Client: Which surface does my nanobody cover? The target is a DRBM domain-containing protein from Russula ochroleuca.

Target sequence: MADPVRDLNNFLHSQPGGSATKNLMWNSRKEGPEHDTAYHVTAVFRGVNVGVGHGSSMGSAKRNASVQALEYLRQHVPPGL

Starting nanobody: QVQLVESGGGSVQAGGSLRLSCAASGVTLSKYSVGWFRQAPGKQREFVAAINSDDDSTYYADSVKGRFTITRDNAKNTMYLQMDSLKPEDTAVYYCNALRITPYGKFYDYWGQGTQVTVSS

Predicted starting complex, target first:
Amino acid sequence: MADPVRDLNNFLHSQPGGSATKNLMWNSRKEGPEHDTAYHVTAVFRGVNVGVGHGSSMGSAKRNASVQALEYLRQHVPPGL
Amino acid sequence: QVQLVESGGGSVQAGGSLRLSCAASGVTLSKYSVGWFRQAPGKQREFVAAINSDDDSTYYADSVKGRFTITRDNAKNTMYLQMDSLKPEDTAVYYCNALRITPYGKFYDYWGQGTQVTVSS
């Protein structure tokens, strides 16, 4: 059972120096009519867009952005994350 | 072909100033989140500063806040790091970075070759 938002938060909490989750921000927007609204979420880590997601709900857009962010952050094991 | 070229590094006395430049070709920097990282001898690379691609908000490592300023000149496709009140602890190779992530799962992650900054007591 995949929960990419939880996985992203767990990854950031596991990094040296305590929780890095306070460096993670979310920008969101929605567009379209009430009955057919599209949601867009961007994960921003220390000012850098690290994930972008789209969905028919805020939750699904955030999950999709989290998948991309996690893929990026794991590949880039950056000092001082 | 994409290139990021750093310049402006050198040697300076503590308390002095330097301005680093990162000129880009092959990409339009305004579409990217851009940043500076540094690596001192025997240490891991660390984050210095970034500009967000969407709203141009700036972020700084605690160790440089109030002393360093990141800016971007979109007309020149160049970003800058103004470094004031330099300390010996700022001695490092400084790298510029440009990152763009698309909803299609692609990462466009470009790095410069680095420029040396040396701050002597």

Consultant: It covers the target's strand and loop surface from R46 to H54, plus a helix bearing Q68 and Y72. The binder's CDR2 sits by target G47 and N49, while CDR3 spans strand and helix. Numbering runs sequentially along each chain, without an antibody scheme. All structures and binding effects here are computed, not measured.

Client: The first step is L99N with P103F. What happens?

Consultant: Binder L99 starts against target V48 and Y72, and P103 against target V52 and H54. The pair is predicted to bind better and becomes the incumbent, the design that further changes build on. N99 keeps target V48, while F103 lies against target H40 and H54 and hydrogen-bonds to H54 through its backbone. An aromatic ring plausibly suits these histidines, though either change could be responsible.

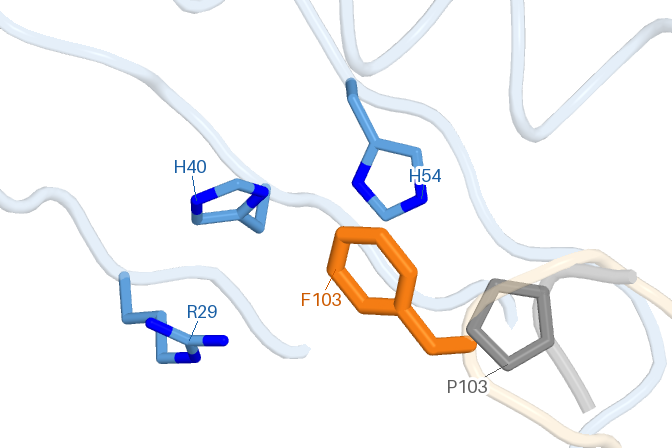
P103F by target H40 and H54, with the old binder laid onto the new pose (old side chain gray, new orange, target blue). The close-ups each come from a single predicted structure, whose polar contacts are dashed; only those that persist from model to model count as bonds in the text.

Client: What about S33N, S53I and F103G?

Consultant: Binder S33 hydrogen-bonds to the backbone of target G47, S53 grazes target N49, and F103 meets the histidines. This variant is strongly disfavored by the calculation. No reliable pose emerges, but glycine removes the ring and may leave CDR3 too flexible.

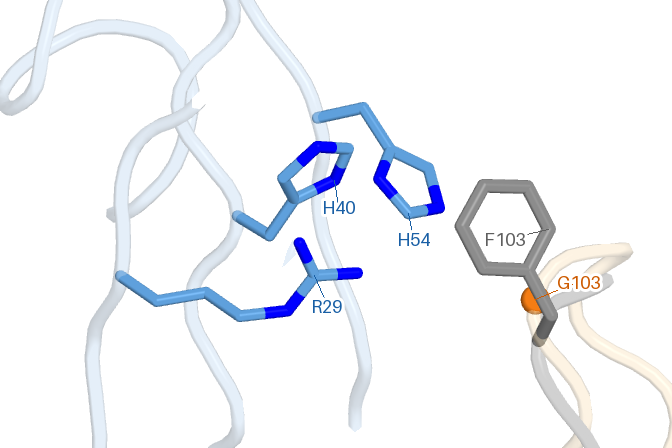
F103G near target R29, H40 and H54.

Client: And N52P with F103P?

Consultant: Binder N52 hydrogen-bonds to target G47 and N49, while F103 rests on target H40 and H54. The result is expected to be a weaker binder. In a shifted pose, P52 only leans on target G47, and the P103 backbone bonds to target R29. Proline cannot donate hydrogen bonds, which may matter alongside the missing aromatic ring.

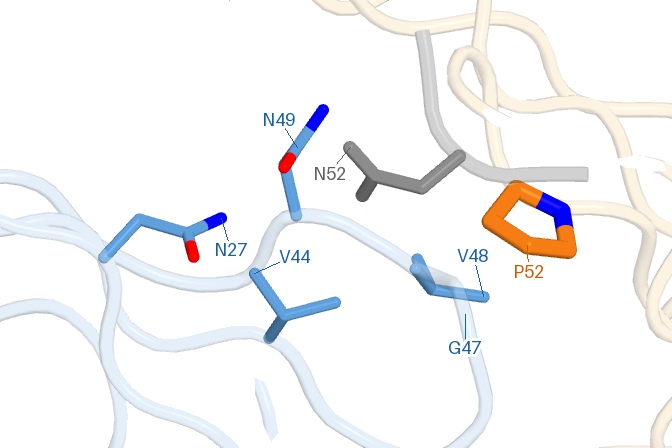
N52P near target G47, V48 and N49.

Client: How do N52D and Y59F fare?

Consultant: Binder N52 makes those same bonds, and Y59 lies over target M25, R46 and G47. The pair is predicted to bind worse. The pose moves, D52 touches target G47 without the hydrogen bonds, and F59 loses target M25. Both changes remove a hydrogen-bond donor, a possible cause.

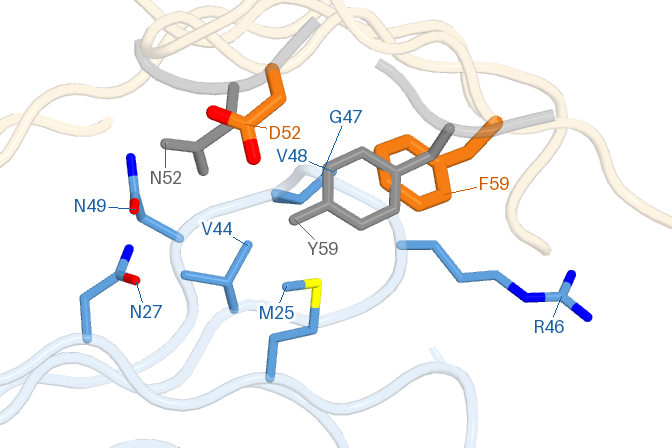
N52D and Y59F near target M25, R46, G47 and N49.

Client: What do I101R and D109E do?

Consultant: Binder I101 contacts target N49, G51, V52 and Q68, and D109 just reaches target Y72. The step is favored by the calculation, so both changes join the incumbent. R101 lies along the target strand and hydrogen-bonds to its backbone at N49 and V50, while E109 bonds to target H76. Arginine probably suits the strand by pairing a long stem with donors for exposed carbonyls, although glutamate's extra reach may contribute.

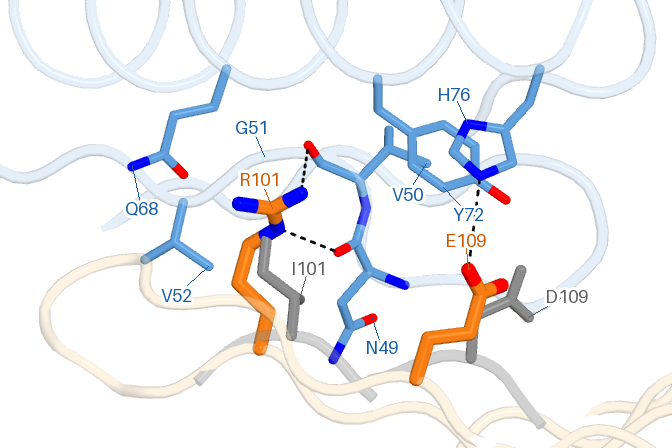
I101R and D109E near target N49, V50, Y72 and H76.

Client: Suppose the changes are R101S, F103H and Y104T.

Consultant: Binder R101 holds the strand, F103 covers the histidines, and Y104 brushes target Q68. This is predicted to bind far worse. The binder shifts, leaving S101 faintly touching target V52, H103 skimming target E31 and H40, and T104 without a lasting partner. Smaller side chains probably cost CDR3 its hold.

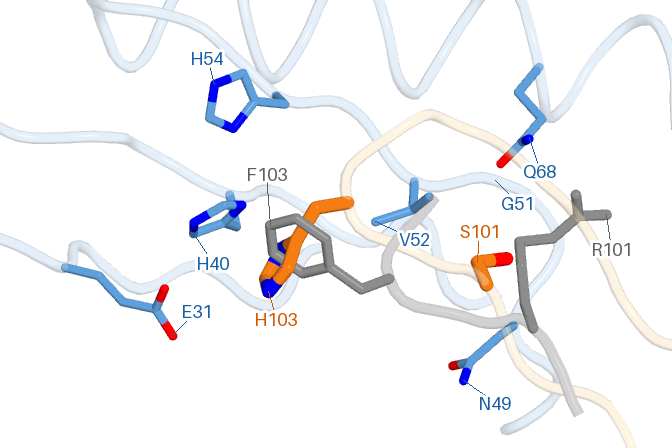
R101S and F103H near target E31, H40, V52 and H54.

Client: What of F103L and F107M?

Consultant: Binder F103 sits on target H40 and H54, and F107 on target V48 and Y72. The pair is predicted to be deleterious. L103 keeps its backbone bond to target H54 but loses the packing, and M107 retains only target Y72. Both replacements are hydrophobic, which suggests that ring shape matters at one position or both.

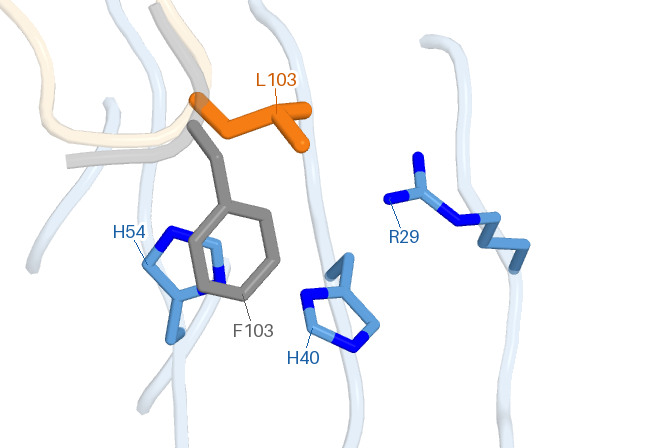
F103L beside target H40 and H54.

Client: How about D54Y, Y104L and G105S?

Consultant: Binder D54 hydrogen-bonds to target N49, while Y104 and G105 lightly touch target Q68. The variant is expected to be a much weaker binder. Its placement is uncertain, so contacts cannot explain why. Tyrosine may crowd CDR2, or CDR3 may need glycine's flexibility.

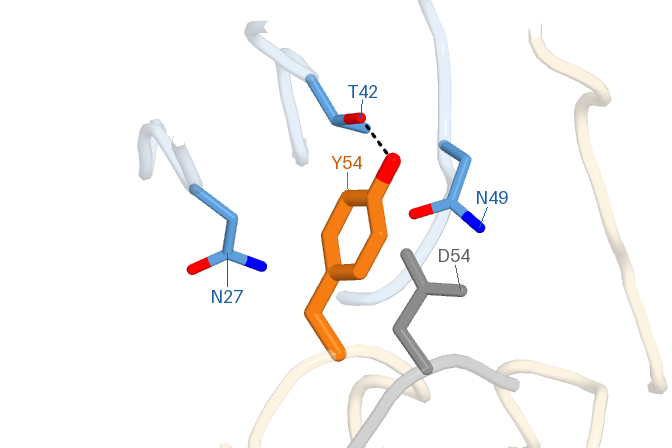
D54Y near target N27, T42 and N49.

Client: And S33T, A50V and D54S together?

Consultant: Binder S33 bonds to target G47, A50 grazes target R46 and G47, and D54 bonds to target N49. The calculation strongly disfavors this set. In a shifted pose, T33 meets target V44, binder V50 presses on target G47, and S54 hardly reaches target N27 and S28. Binder N52 loses its bonds to target G47 and N49, perhaps because added bulk displaces CDR2.

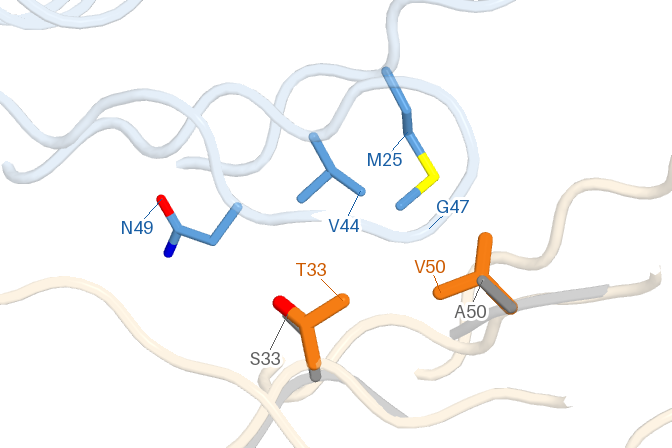
S33T and A50V near target V44 and G47, with the old binder laid onto the new pose.

Client: What follows from S33N, R101I and F103P?

Consultant: Binder S33 engages target G47, R101 the strand, and F103 the histidines. The combination is predicted to bind much worse and yields no dependable pose. Reverting both CDR3 residues presumably sacrifices the arginine's bonds and the ring's packing, with the part of S33N unresolved.

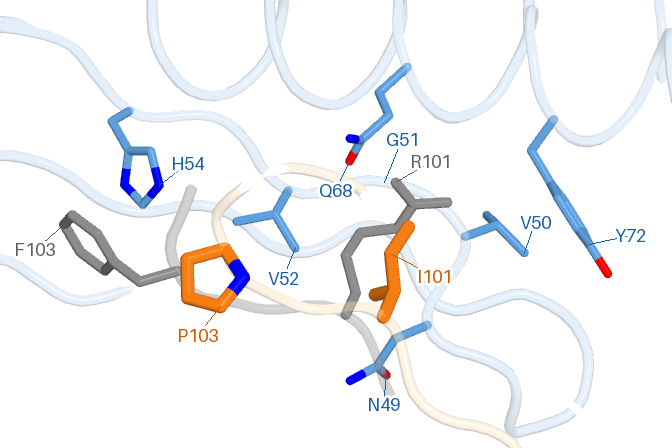
R101I and F103P near target N49, V50, V52 and H54.

Client: How do I51V and R101K compare with the incumbent?

Consultant: Binder I51 only skims target G47, whereas R101 runs along target N49 to V52. The pair is predicted to be strongly deleterious, with no trustworthy pose. Lysine keeps the charge, so arginine's flat, hydrogen-bonding head may be what counts, although I51V could also disturb the binder's own packing.

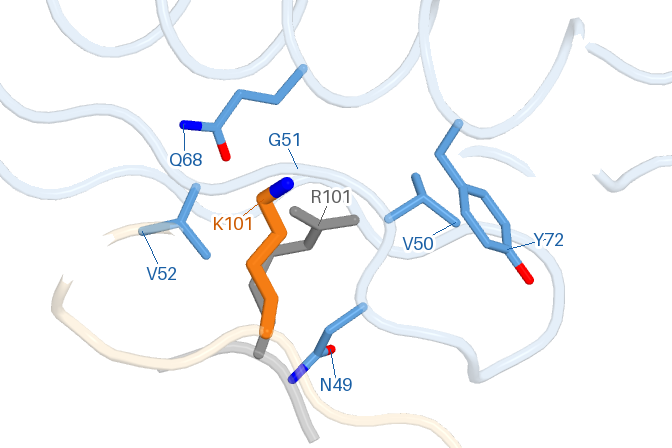
R101K beside target N49, V50, G51 and V52.

Client: What about Y59L with F107T?

Consultant: Binder Y59 rests on target R46 and G47, and F107 on target V48 and Y72. This is expected to be a far weaker binder. It cannot be placed reliably, possibly because broad rings disappear from separate parts of the interface at once.

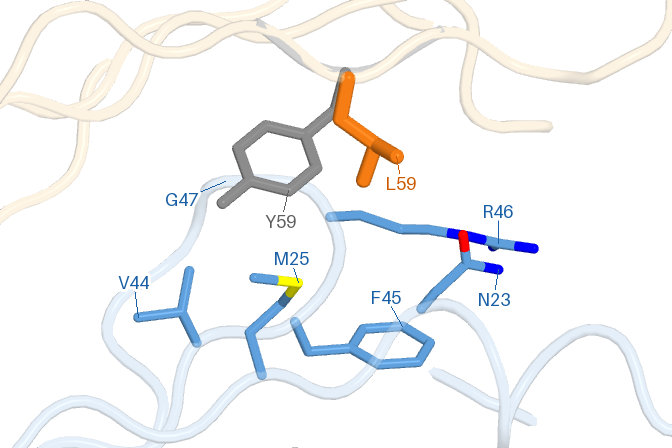
Y59L near target M25, R46 and G47, with the variant laid onto the earlier design's pose.

Client: And S53T, R101K and F107I?

Consultant: Binder S53 brushes target N49, R101 bonds to the strand, and F107 bridges target V48 and Y72. The step is heavily disfavored by the calculation, and no clear pose forms. That fits lysine being a poor substitute, but again it is not tested alone.

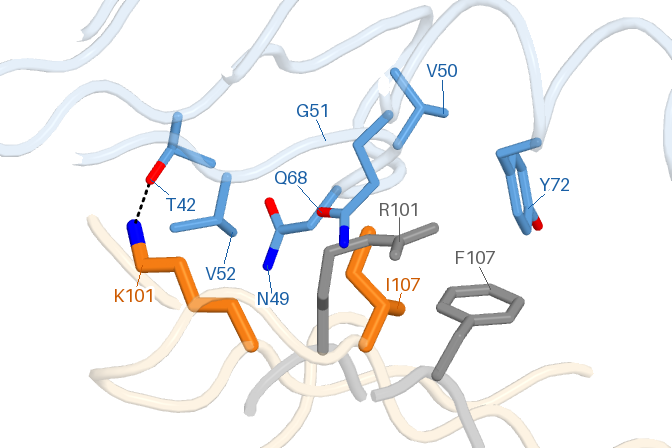
R101K and F107I near target N49, V50, Q68 and Y72.

Client: Where do Y59E, T102W and F107V lead?

Consultant: Binder Y59 covers target R46 and G47, T102 grazes target V52, and F107 contacts target V48 and Y72. The variant is predicted to bind far worse. With no credible pose, lost rings and crowding by tryptophan are only possible explanations.

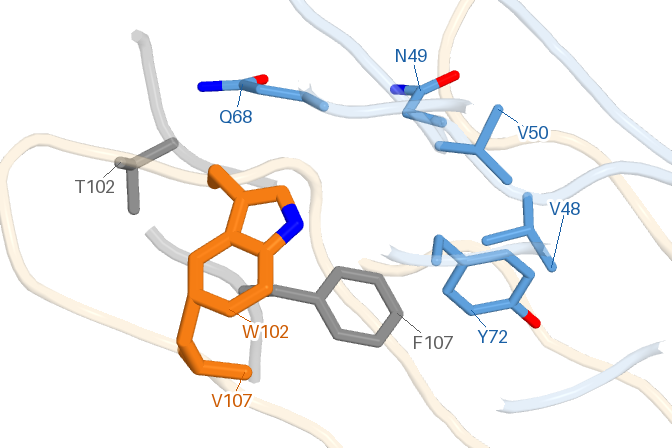
T102W and F107V near target V48, Q68 and Y72, with the variant laid onto the earlier design's pose.

Client: What happens with S33E, V34T and D54S?

Consultant: Binder S33 bonds to target G47 and D54 to target N49, while V34 has no stable target contact. The set is predicted to be beneficial and becomes the incumbent. The pose shifts: E33 rests on target V44, S54 hydrogen-bonds to target N27, and T34 still lacks a steady partner. Binder N52 trades target G47 and N49 for M25 and N27. CDR2 seems to gain a polar foothold on the neighboring strand. D54S also appears in a disfavored step, so any benefit probably depends on its companions.

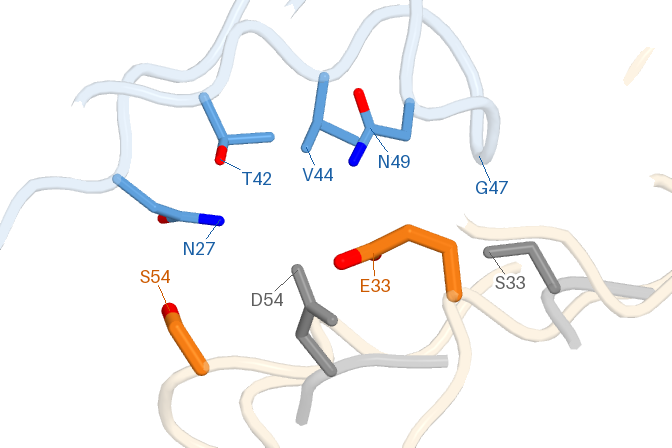
S33E and D54S near target N27, V44, G47 and N49.

Client: What do S54R, G105Y and F107T do?

Consultant: Binder S54 bonds to target N27, G105 skims target V52 and Q68, and F107 lies on target V48 and Y72. This is expected to be a much weaker binder. Y105 settles against target V52 and Q68, but T107 loses steady contact and binder F103 leaves target H54. R54 meets target N27 and R29, where like charges probably repel.

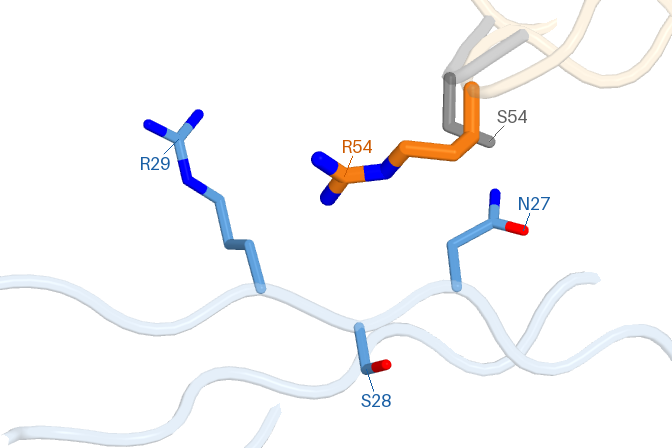
S54R beside target N27, S28 and R29.

Client: How about A50T and R101Q?

Consultant: Binder A50 lightly touches target G47, and R101 spans target N49 to V52 and reaches Q68. The pair is predicted to be strongly deleterious. The pose moves, T50 bonds to the backbone of target R46 and touches V48, and Q101 leaves the strand for target Q68 and Y72. Glutamine may be too short to replace arginine, or threonine may push the binder out of position.

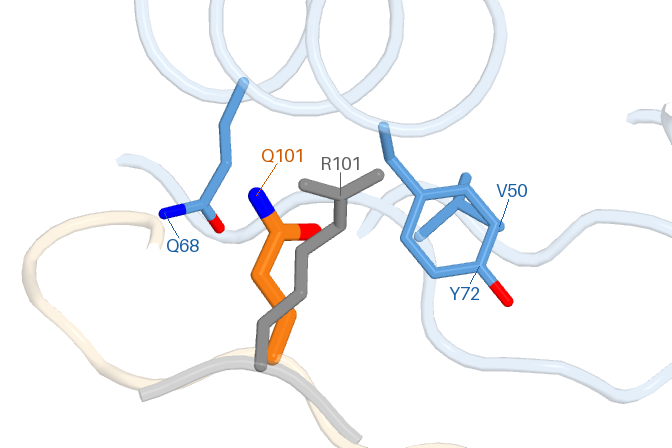
R101Q near target V50, Q68 and Y72, with the old binder laid onto the new pose.

Client: And R101A with F103P?

Consultant: Binder R101 hydrogen-bonds to target N49 and V50, and F103 sits on target H54. The variant is predicted to bind much worse. A101 touches only target N49, while P103 meets target R29 and keeps the backbone bond to H54. Losing arginine's network and the aromatic ring is the likely cost.

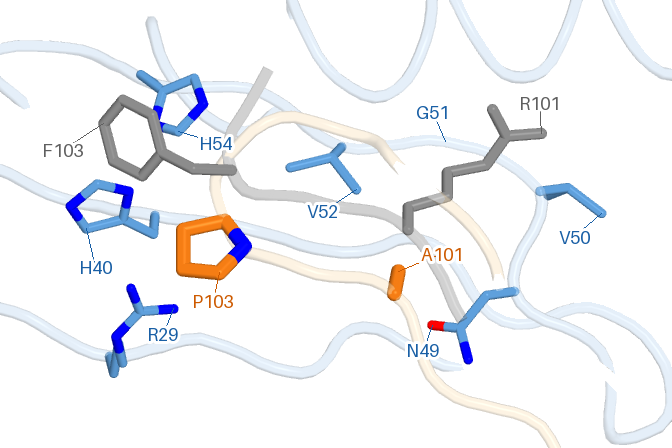
R101A and F103P near target R29, N49, V50 and H54.

Client: Which design comes out best overall?

Consultant: The incumbent carrying S33E, V34T, D54S, L99N, I101R, P103F and D109E. It is predicted to bind far better than the start, with moderate confidence in the modelled interface.

Final sequence: QVQLVESGGGSVQAGGSLRLSCAASGVTLSKYETGWFRQAPGKQREFVAAINSSDDSTYYADSVKGRFTITRDNAKNTMYLQMDSLKPEDTAVYYCNANRRTFYGKFYEYWGQGTQVTVSS

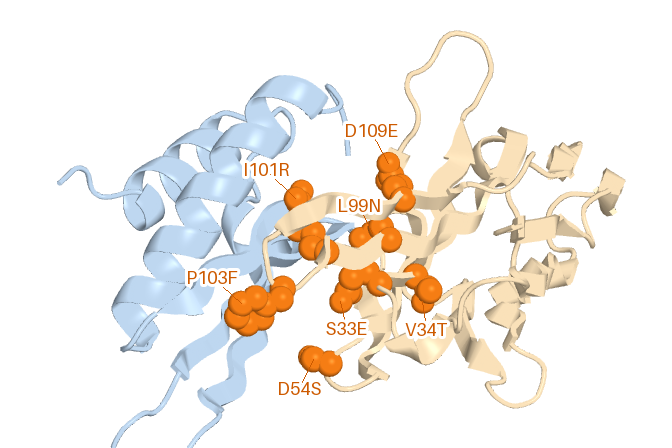
The final complex, with the target pale blue, the binder pale orange and side chains that differ from the start as orange spheres.

Client: So what does this target want from a binder?

Consultant: The predictions favor a CDR3 that hydrogen-bonds to the target's exposed backbone, through binder N99 at target G47 and N49 and binder R101 at target N49 and V50. They favor aromatic rings alongside, with F103 on target H54 and F107 on target V48 and Y72. In CDR2 they favor compact polar residues, N52 and S54, facing target N27, and Y59 on target M25 and G47. Binder E33 adds packing on target V44, F47 rests on target R46, and D62 forms a salt bridge with target K22.

Because the changes come in groups, these preferences are inferences. The predictions argue against replacing binder R101, even with lysine, removing the rings at 59, 103 or 107, enlarging A50, or placing positive charge beside target R29.